Binder design against a loop of a bacterial cytosolic protein

An arginine stands in a long loop of our target, a bacterial cytosolic protein. It offers a partner both a positive charge and a backbone for hydrogen bonding, and just beyond it comes a run of leucines, alanines and an isoleucine.

The target sequence: MCLAYQSGKDSVDDIVKGVENGDILLSNNIQKGNYGEMNMDVYFKSQGYERISLDRVTDLNAPTHQGIDGVYYNLDGHPPYIIGEAKYGSSRLAILADGTPQMSDKWIIDRLENAVGEGVANDIKMEMILNPDNVGSILVHVSSNGEIDITKLIDGIKQENEK

The starting minibinder, 81 residues long: MKIIATELTKENGKWVAKFKSEDGSKSLTVYEDEEGYIQVKDNSSGFFPLSQDAQDQAAEIFGDQDLDDLTLSDFEDYEIE

Backbone model:
């Protein structure tokens, strides 16, 4: 028996598990998008990363907003910094009106301070210039059964998956 | 300014959405390109162009939708500046 989602009742981990198990139904595109971000947070936590971006989604009914979905850090990670965009199902990356791809270096640099605060943003921007292999840009496609399809981005351009 | 979705169609398996401002002075088309990226085209007259920020918001909003389950109602409550 599937239960309707109730705001404030469950942890993010429990919400993600509930959707995977069919105990929670995603009723609209807002909930689908928020689930995608929640699942991405859970996934990178399981990989040893800490979320360092500020506006974590904790409610499937949270209003949507623009910008970077998640920034993650692991000192021992390869790469240590990950900038992630979560997509549910068949959602797509955009190319902005001036030709700037979503998740390109310019797109990211313009939005890092809002995502992680000034000091951390400057650290990541410096890494992008001096040690670009230390900052990875990742597109995460998440399905309702918890399957994750990860695509590497270079300057916003999808790289071939080596699946 | 509020931009309202007025048309949502598929062409050759790819979505095309048309949006207009409430006063009708501004319009844009948001579409999937051949590589599956969401792009935007400002169809407003030269006297009333949409700002780049407004076009970018429309593209990102459209791109965040699950395209397998898309209707005009998915766009009803967005305001784009």
């Amino acid at each position: 028996m599937c239960l309707a989602y109730q705001s404030g009742k469950d942890s993010v981990d429990d919400i993600v598990k509930g959707v995977e198990n069919g105990d929670i139904l995603l009723s609209n595109n807002i909930q689908k998008g928020n689930y995608g971000e929640m699942n991405m947070d859970v996934y990178f936590k399981s990989q040893g990363y800490e979320r360092i971006s500020l506006d974590r989604v904790t409610d499937l009914n949270a209003p949507t907003h623009q910008g970077i979905d998640g920034v993650y850090y692991n000192l021992d990670g390869h790469p240590p910094y990950i900038i992630g965009e979560a997509k549910y199902g068949s959602s797509r990356l955009a190319i902005l009106a001036d030709g700037t791809p979503q998740m390109s270096d310019k797109w990211i640099i313009d939005r890092l301070e809002n995502a992680v605060g000034e000091g951390v943003a400057n650290d990541i921007k410096m890494e992008m210039i001096l040690n670009p292999d230390n900052v990875g840009s990742i597109l995460v496609h998440v399905s309702s059964n918890g399957e994750i399809d990860i695509t590497k981005l270079i300057d916003g351009i999808k790289q071939e998956n080596e699946k | 300014m509020k931009i309202i979705a007025t048309e949502l169609t598929k062409e050759n398996g790819k979505w095309v959405a048309k949006f207009k401002s409430e006063d009708g002075s501004k319009s844009l088309t948001v579409y999937e390109d051949e590589e599956g990226y969401i792009q935007v085209k400002d169809n407003s007259s030269g006297f009333f162009p949409l700002s780049q920020d407004a076009q970018d918001q429309a593209a990102e909003i459209f791109g965040d939708q699950d395209l397998d389950d898309l209707t005009l109602s998915d766009f009803e409550d967005y305001e784009i500046e």

Every structure and effect here comes from a computer prediction, and none has been confirmed by experiment.

That arginine is the target's R92, and it forms a salt bridge with the binder's E32. The binder's fourth strand pairs with the target backbone at L93 and I95, its helix lies over L96 to D98, and the acidic loop that follows reaches the target's N29, K32 and S90. All replacements are in the binder, and each design is made from, and compared with, the running best.

We begin with E32Q+D56N, which is predicted to bind more weakly. E32 pairs with the target's R92, while D56 rests against L96 and hydrogen bonds to the backbone of A97. The amides keep the shapes but remove the charges, so either polar link may suffer. No reliable bound arrangement emerges, and we keep the starting design.

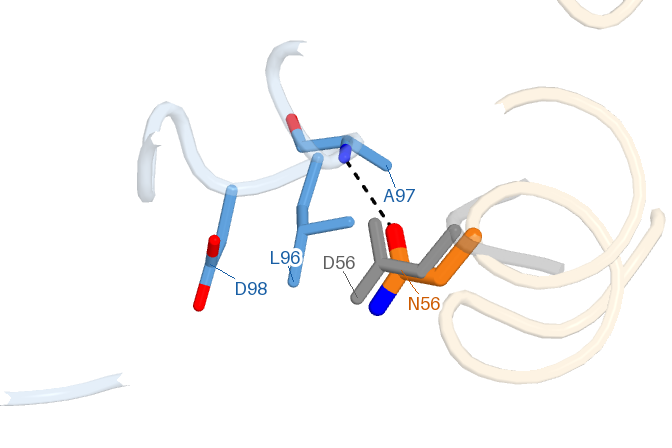
D56N near the target's L96, A97 and D98, with the old side chain gray, the new one orange and target residues blue. Throughout, dashed lines are the polar contacts of just the one model drawn; a bond that most other predictions lack is treated as absent in the text.

With Y37V+I61L, predicted binding is weaker. The ring of Y37 lies against the target's L93 and I95, a surface that valine may be too short to cover, whereas I61 only grazes the target's Q66. The placement is too uncertain to show new contacts.

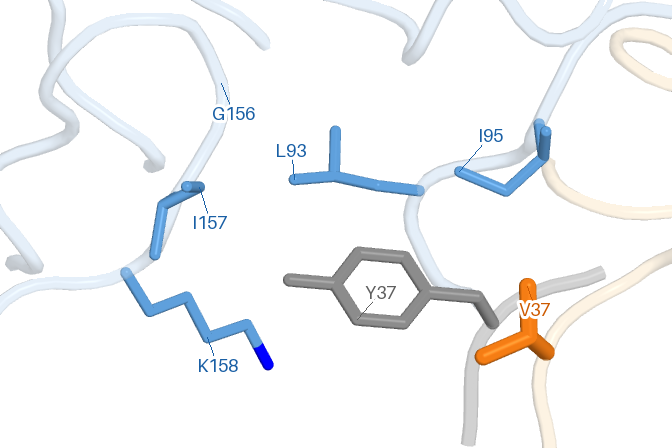
Y37V beside the target's L93, I95 and G156 to K158.

D66M+Y78H is a poorer predicted binder. D66 sits against the target's Y88, forms a salt bridge with K32 and hydrogen bonds to S90. Methionine cannot supply that side-chain polarity, a plausible cost, since Y78 hardly meets the target. The complex is again unresolved.

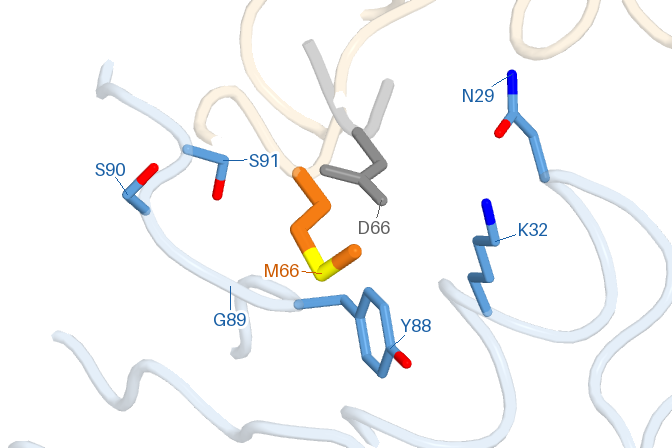
D66M among the target's N29, K32, Y88 and S90.

For D56F+G63W, the predicted effect is strongly negative, and the binder finds no convincing position. Phenylalanine cannot keep the hydrogen bond from D56 to the target's A97. G63 bonds backbone to backbone with the target's R92, an approach that may leave no room for tryptophan.

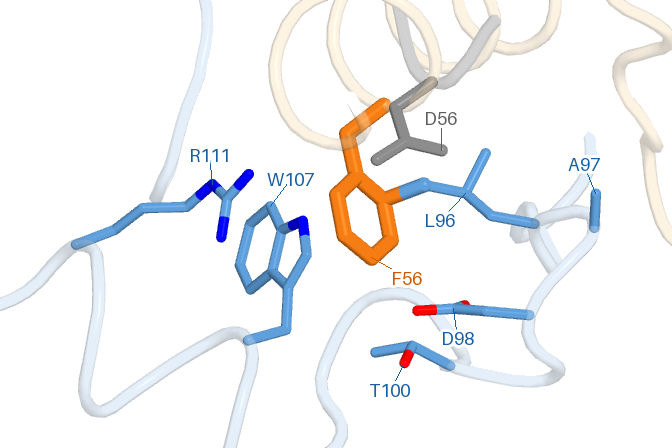
D56F with the target's L96, A97, D98 and W107.

I38L+D64Y+Q65T+D74Y is predicted to bind much more weakly. I38 provides the strand pairing with the target's L93 and I95, D64 a salt bridge to K87, and Q65 and D74 hydrogen bonds to N29. With so much disturbed and no trustworthy complex, we cannot single out a cause.

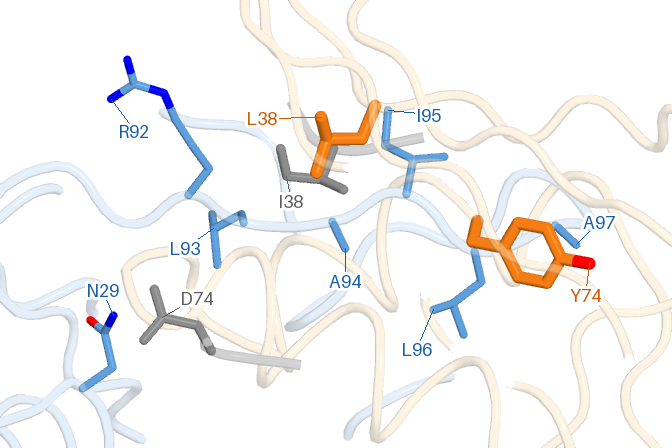
I38L and D74Y, laid onto the earlier design's pose, with the target's N29 and R92 to A97.

D56S+L67E gives weaker predicted binding, also without a dependable arrangement. Serine may fall short of the target's L96 and A97, and glutamate puts a charge where L67 lies against S90 and R92. The starting design remains the running best.

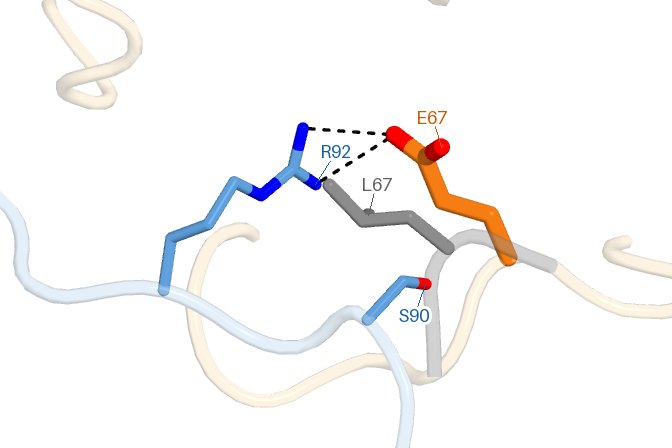
L67E next to the target's S90 and R92.

Q65M+L72V is predicted to bind more tightly. Methionine gives up the glutamine's hydrogen bond to the target's N29 but stays against that residue, suggesting that a flexible nonpolar chain is enough there. Position 72 has no lasting contact before or after, so the contacts leave the gain unexplained. Both replacements enter the running best, in which E60 now sits away from its earlier target partners, L96 and W107.

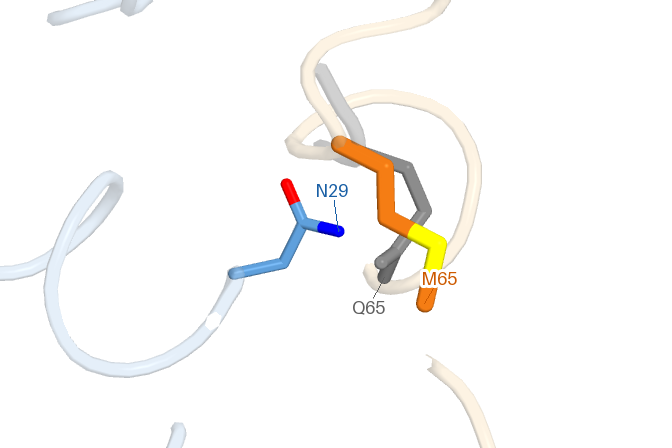
Q65M beside the target's N29.

The predicted effect of Q39W+E60S is negative. Tryptophan meets the target's I95 just as glutamine does, adding no new partner. E60 only brushes the target's Q66 and G67, and serine makes similarly faint contact. Elsewhere, the binder's D68 loses its hydrogen bond to S90, which may contribute. We keep neither replacement.

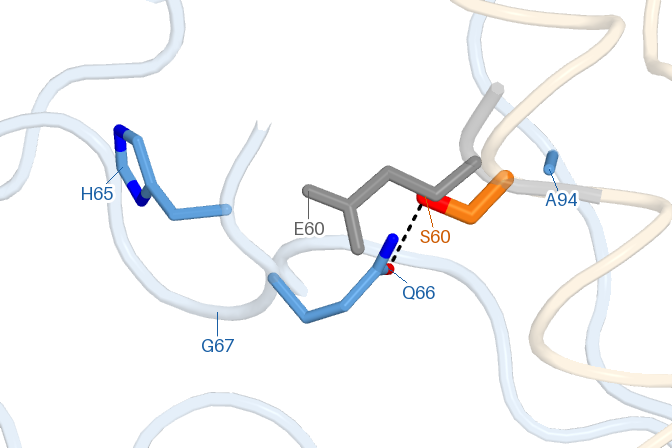
E60S near the target's Q66, G67 and A94.

Y37I+I38L is a much poorer predicted binder, with no credible placement. These neighbors hold the strand against the target's R92 to I95. Both stay hydrophobic, but losing the ring at 37 and the strand-favoring beta branch at 38 may spoil the fit.

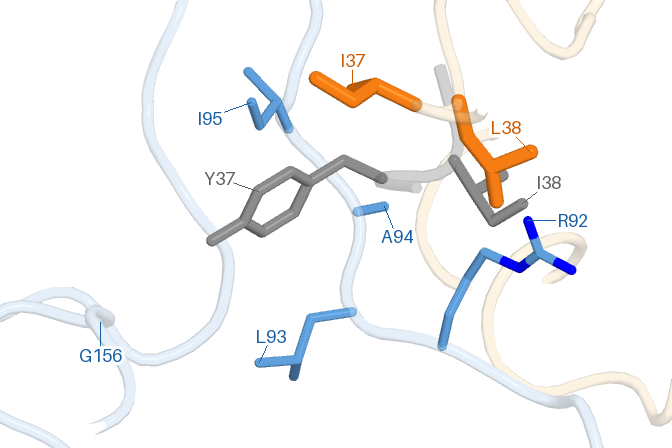
Y37I and I38L along the target's R92 to I95.

With A54I+E60L, predicted binding is much stronger. Where glutamate scarcely reaches the target, leucine settles against L96 and Q102, and a nonpolar chain plausibly suits L96 better than a charge does. The binder's V40 also gains contact with A97, although hydrogen bonds from G63 to K87 and from D74 to N29 disappear. Position 54 stays off the interface, but could act through the helix, so the credit belongs to the pair. This becomes the running best.

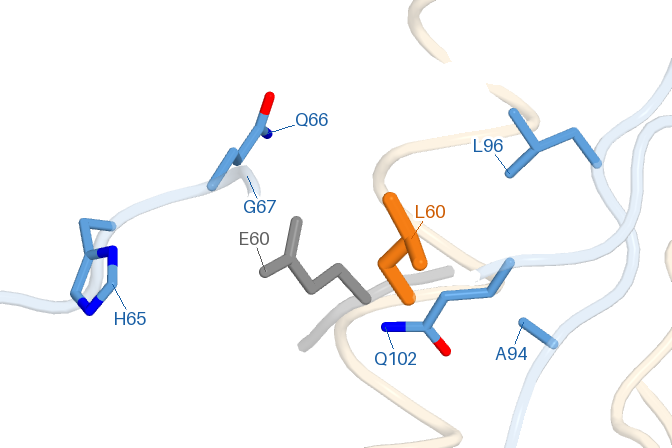
E60L with the target's Q66, A94, L96 and Q102.

Q52K+I80L is predicted to bind more weakly. Q52 lies against the target's D98, and we might expect lysine to form a salt bridge there, but it rests on A97 instead. Position 80 stays clear of the target. The binder also loses contacts from V40 to A97 and from Y78 to I30, which may account for the decline.

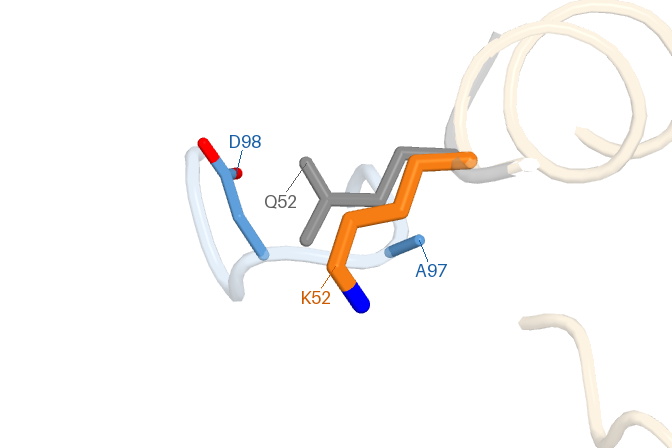
Q52K near the target's A97 and D98.

For Y37F+A59T+G63F+L67V, predicted binding is far weaker and the docking is uncertain. Phenylalanine at 37 lacks the hydroxyl that can bond to the target's K158 backbone. Threonine adds bulk near A94 and I95, a ring at 63 may crowd R92, and valine shortens the chain lying on S90. Any of these could matter.

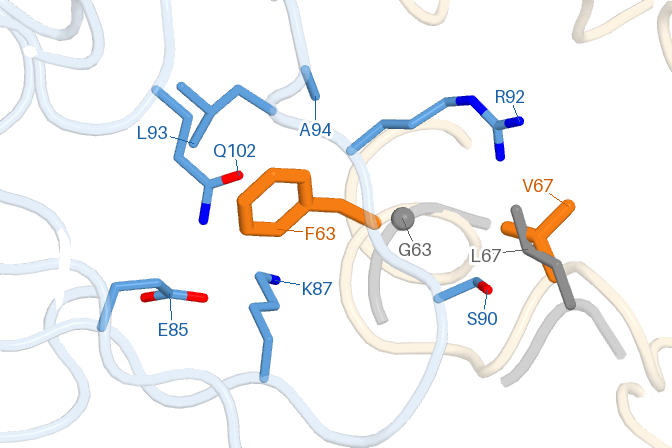
G63F and L67V with the target's K87, S90, R92 and A94.

L60F+D74G+D77F+Y78R has a large negative predicted effect. Phenylalanine keeps the leucine's contacts with the target's L96 and Q102 and adds A94. However, Y78 no longer covers the target's I30 and T64, positions 74 and 77 lose their faint contacts, and V40, L67 and D68 give up interactions too. The trouble may lie in the loop as easily as in the larger ring. The running best stands.

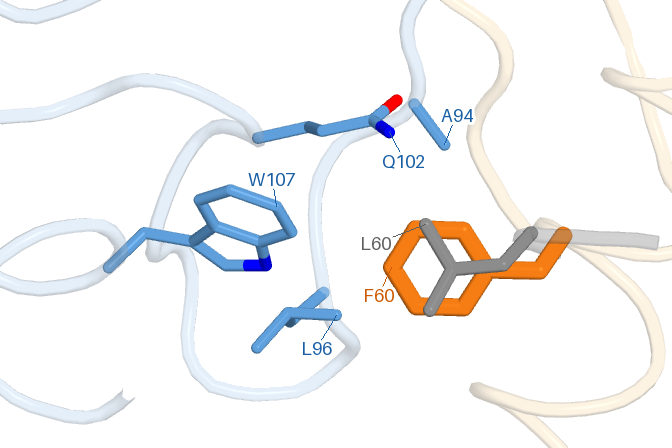
L60F among the target's A94, L96, Q102 and W107.

W15F+D33N+I61V+F62I is a better predicted binder. Positions 15 and 62 have no persistent target contact, 33 skims the target's I95 before and after, and V61 just reaches Q66. The binder's D68 trades a hydrogen bond for close contact with S90, while I38 leaves A94 and V40 leaves A97. These contacts do not explain the gain, which might arise within the binder's fold. All four replacements are carried forward.

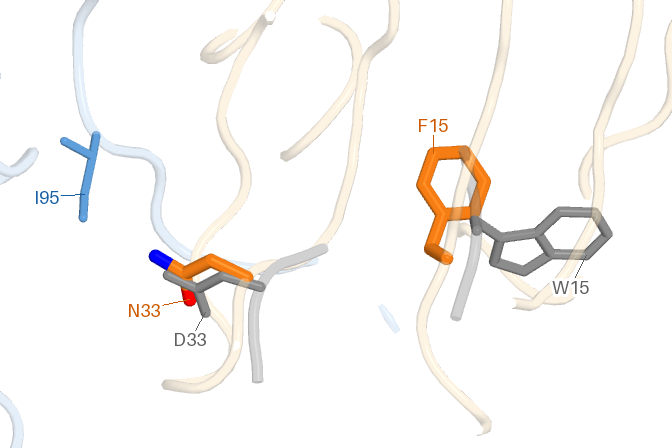
D33N and W15F, shown with the target's I95.

L67Q+D69A is predicted to bind more weakly. Glutamine keeps the backbone hydrogen bond to the target's S90 but not the leucine's snug contact, and alanine removes the salt bridge to K32. Added contacts from E32 to R92 and from I38 to A94 apparently do not compensate.

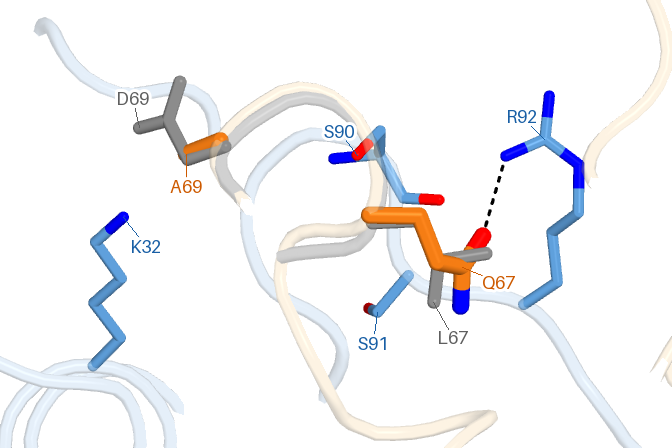
L67Q and D69A with the target's K32, S90 and R92.

With D56Y+D64Q, the predicted effect is negative. Tyrosine spreads across the target's L96 to D98 and hydrogen bonds to D98, but loses the bond to the A97 backbone, while the binder's Q52 leaves A97. Glutamine at 64 removes a like-charge approach to the target's E85, yet exchanges the K87 salt bridge for hydrogen bonds to K87 and A86. The original charged links may be worth more than their substitutes, and both aspartates stay.

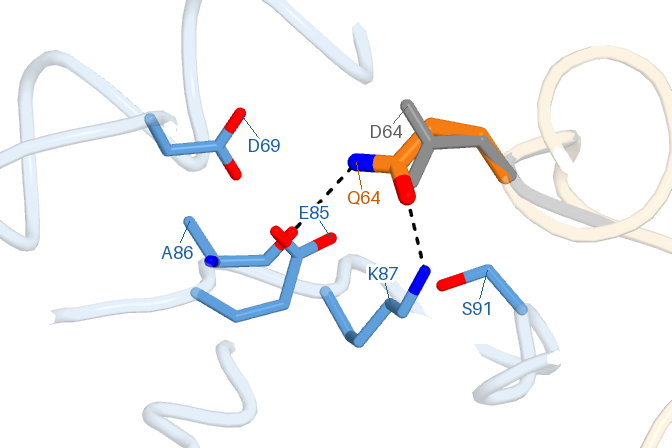
D64Q near the target's E85, A86 and K87.

I38V+Q52M+D56Y+M65N is predicted to bind much more weakly. Valine preserves the strand pairing and contact with the target's R92, methionine at 52 reaches A97 and D98, and asparagine still meets N29. Tyrosine again gives up the A97 backbone bond for one to D98. That exchange may contribute, but the contacts hardly explain so large a drop.

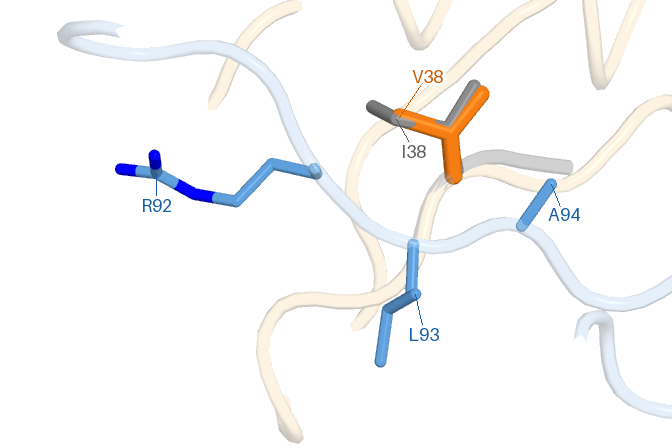
I38V beside the target's R92, L93 and A94.

The best design overall is therefore W15F+D33N+A54I+E60L+I61V+F62I+Q65M+L72V. It is predicted to bind much more tightly than the start, and its interface is modelled with confidence.

Its sequence: MKIIATELTKENGKFVAKFKSEDGSKSLTVYENEEGYIQVKDNSSGFFPLSQDIQDQAALVIGDMDLDDLTVSDFEDYEIE

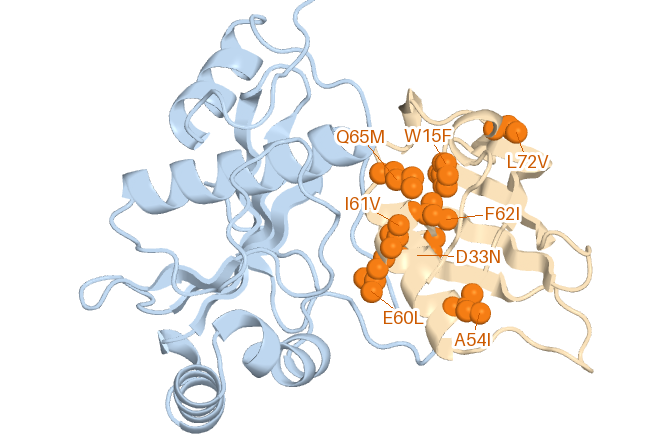
The whole final complex, with the target pale blue, the binder pale orange and side chains that differ from the start as orange spheres.

So what does this target want? Because replacements always come in groups, the preferences at single positions are inferences. The predictions favor a binder strand paired with the target's L93 and I95, with tyrosine at 37 and isoleucine at 38. On the helix they favor leucine at 60 against L96 and Q102, aspartate at 56 for the A97 backbone, and glycine at 63 beside R92. They favor acids facing the target's positive charges: E32 for R92, D64 for K87, and D66 and D69 for K32. Methionine at 65 suits the target's N29, and leucine at 67 suits S90.

The predictions disfavor neutralizing those acids, putting rings at 56 or 63, and shrinking the side chains at 37 or 67. They favor keeping the strand pairing and charged links intact while placing a medium-sized nonpolar side chain against the target's L96.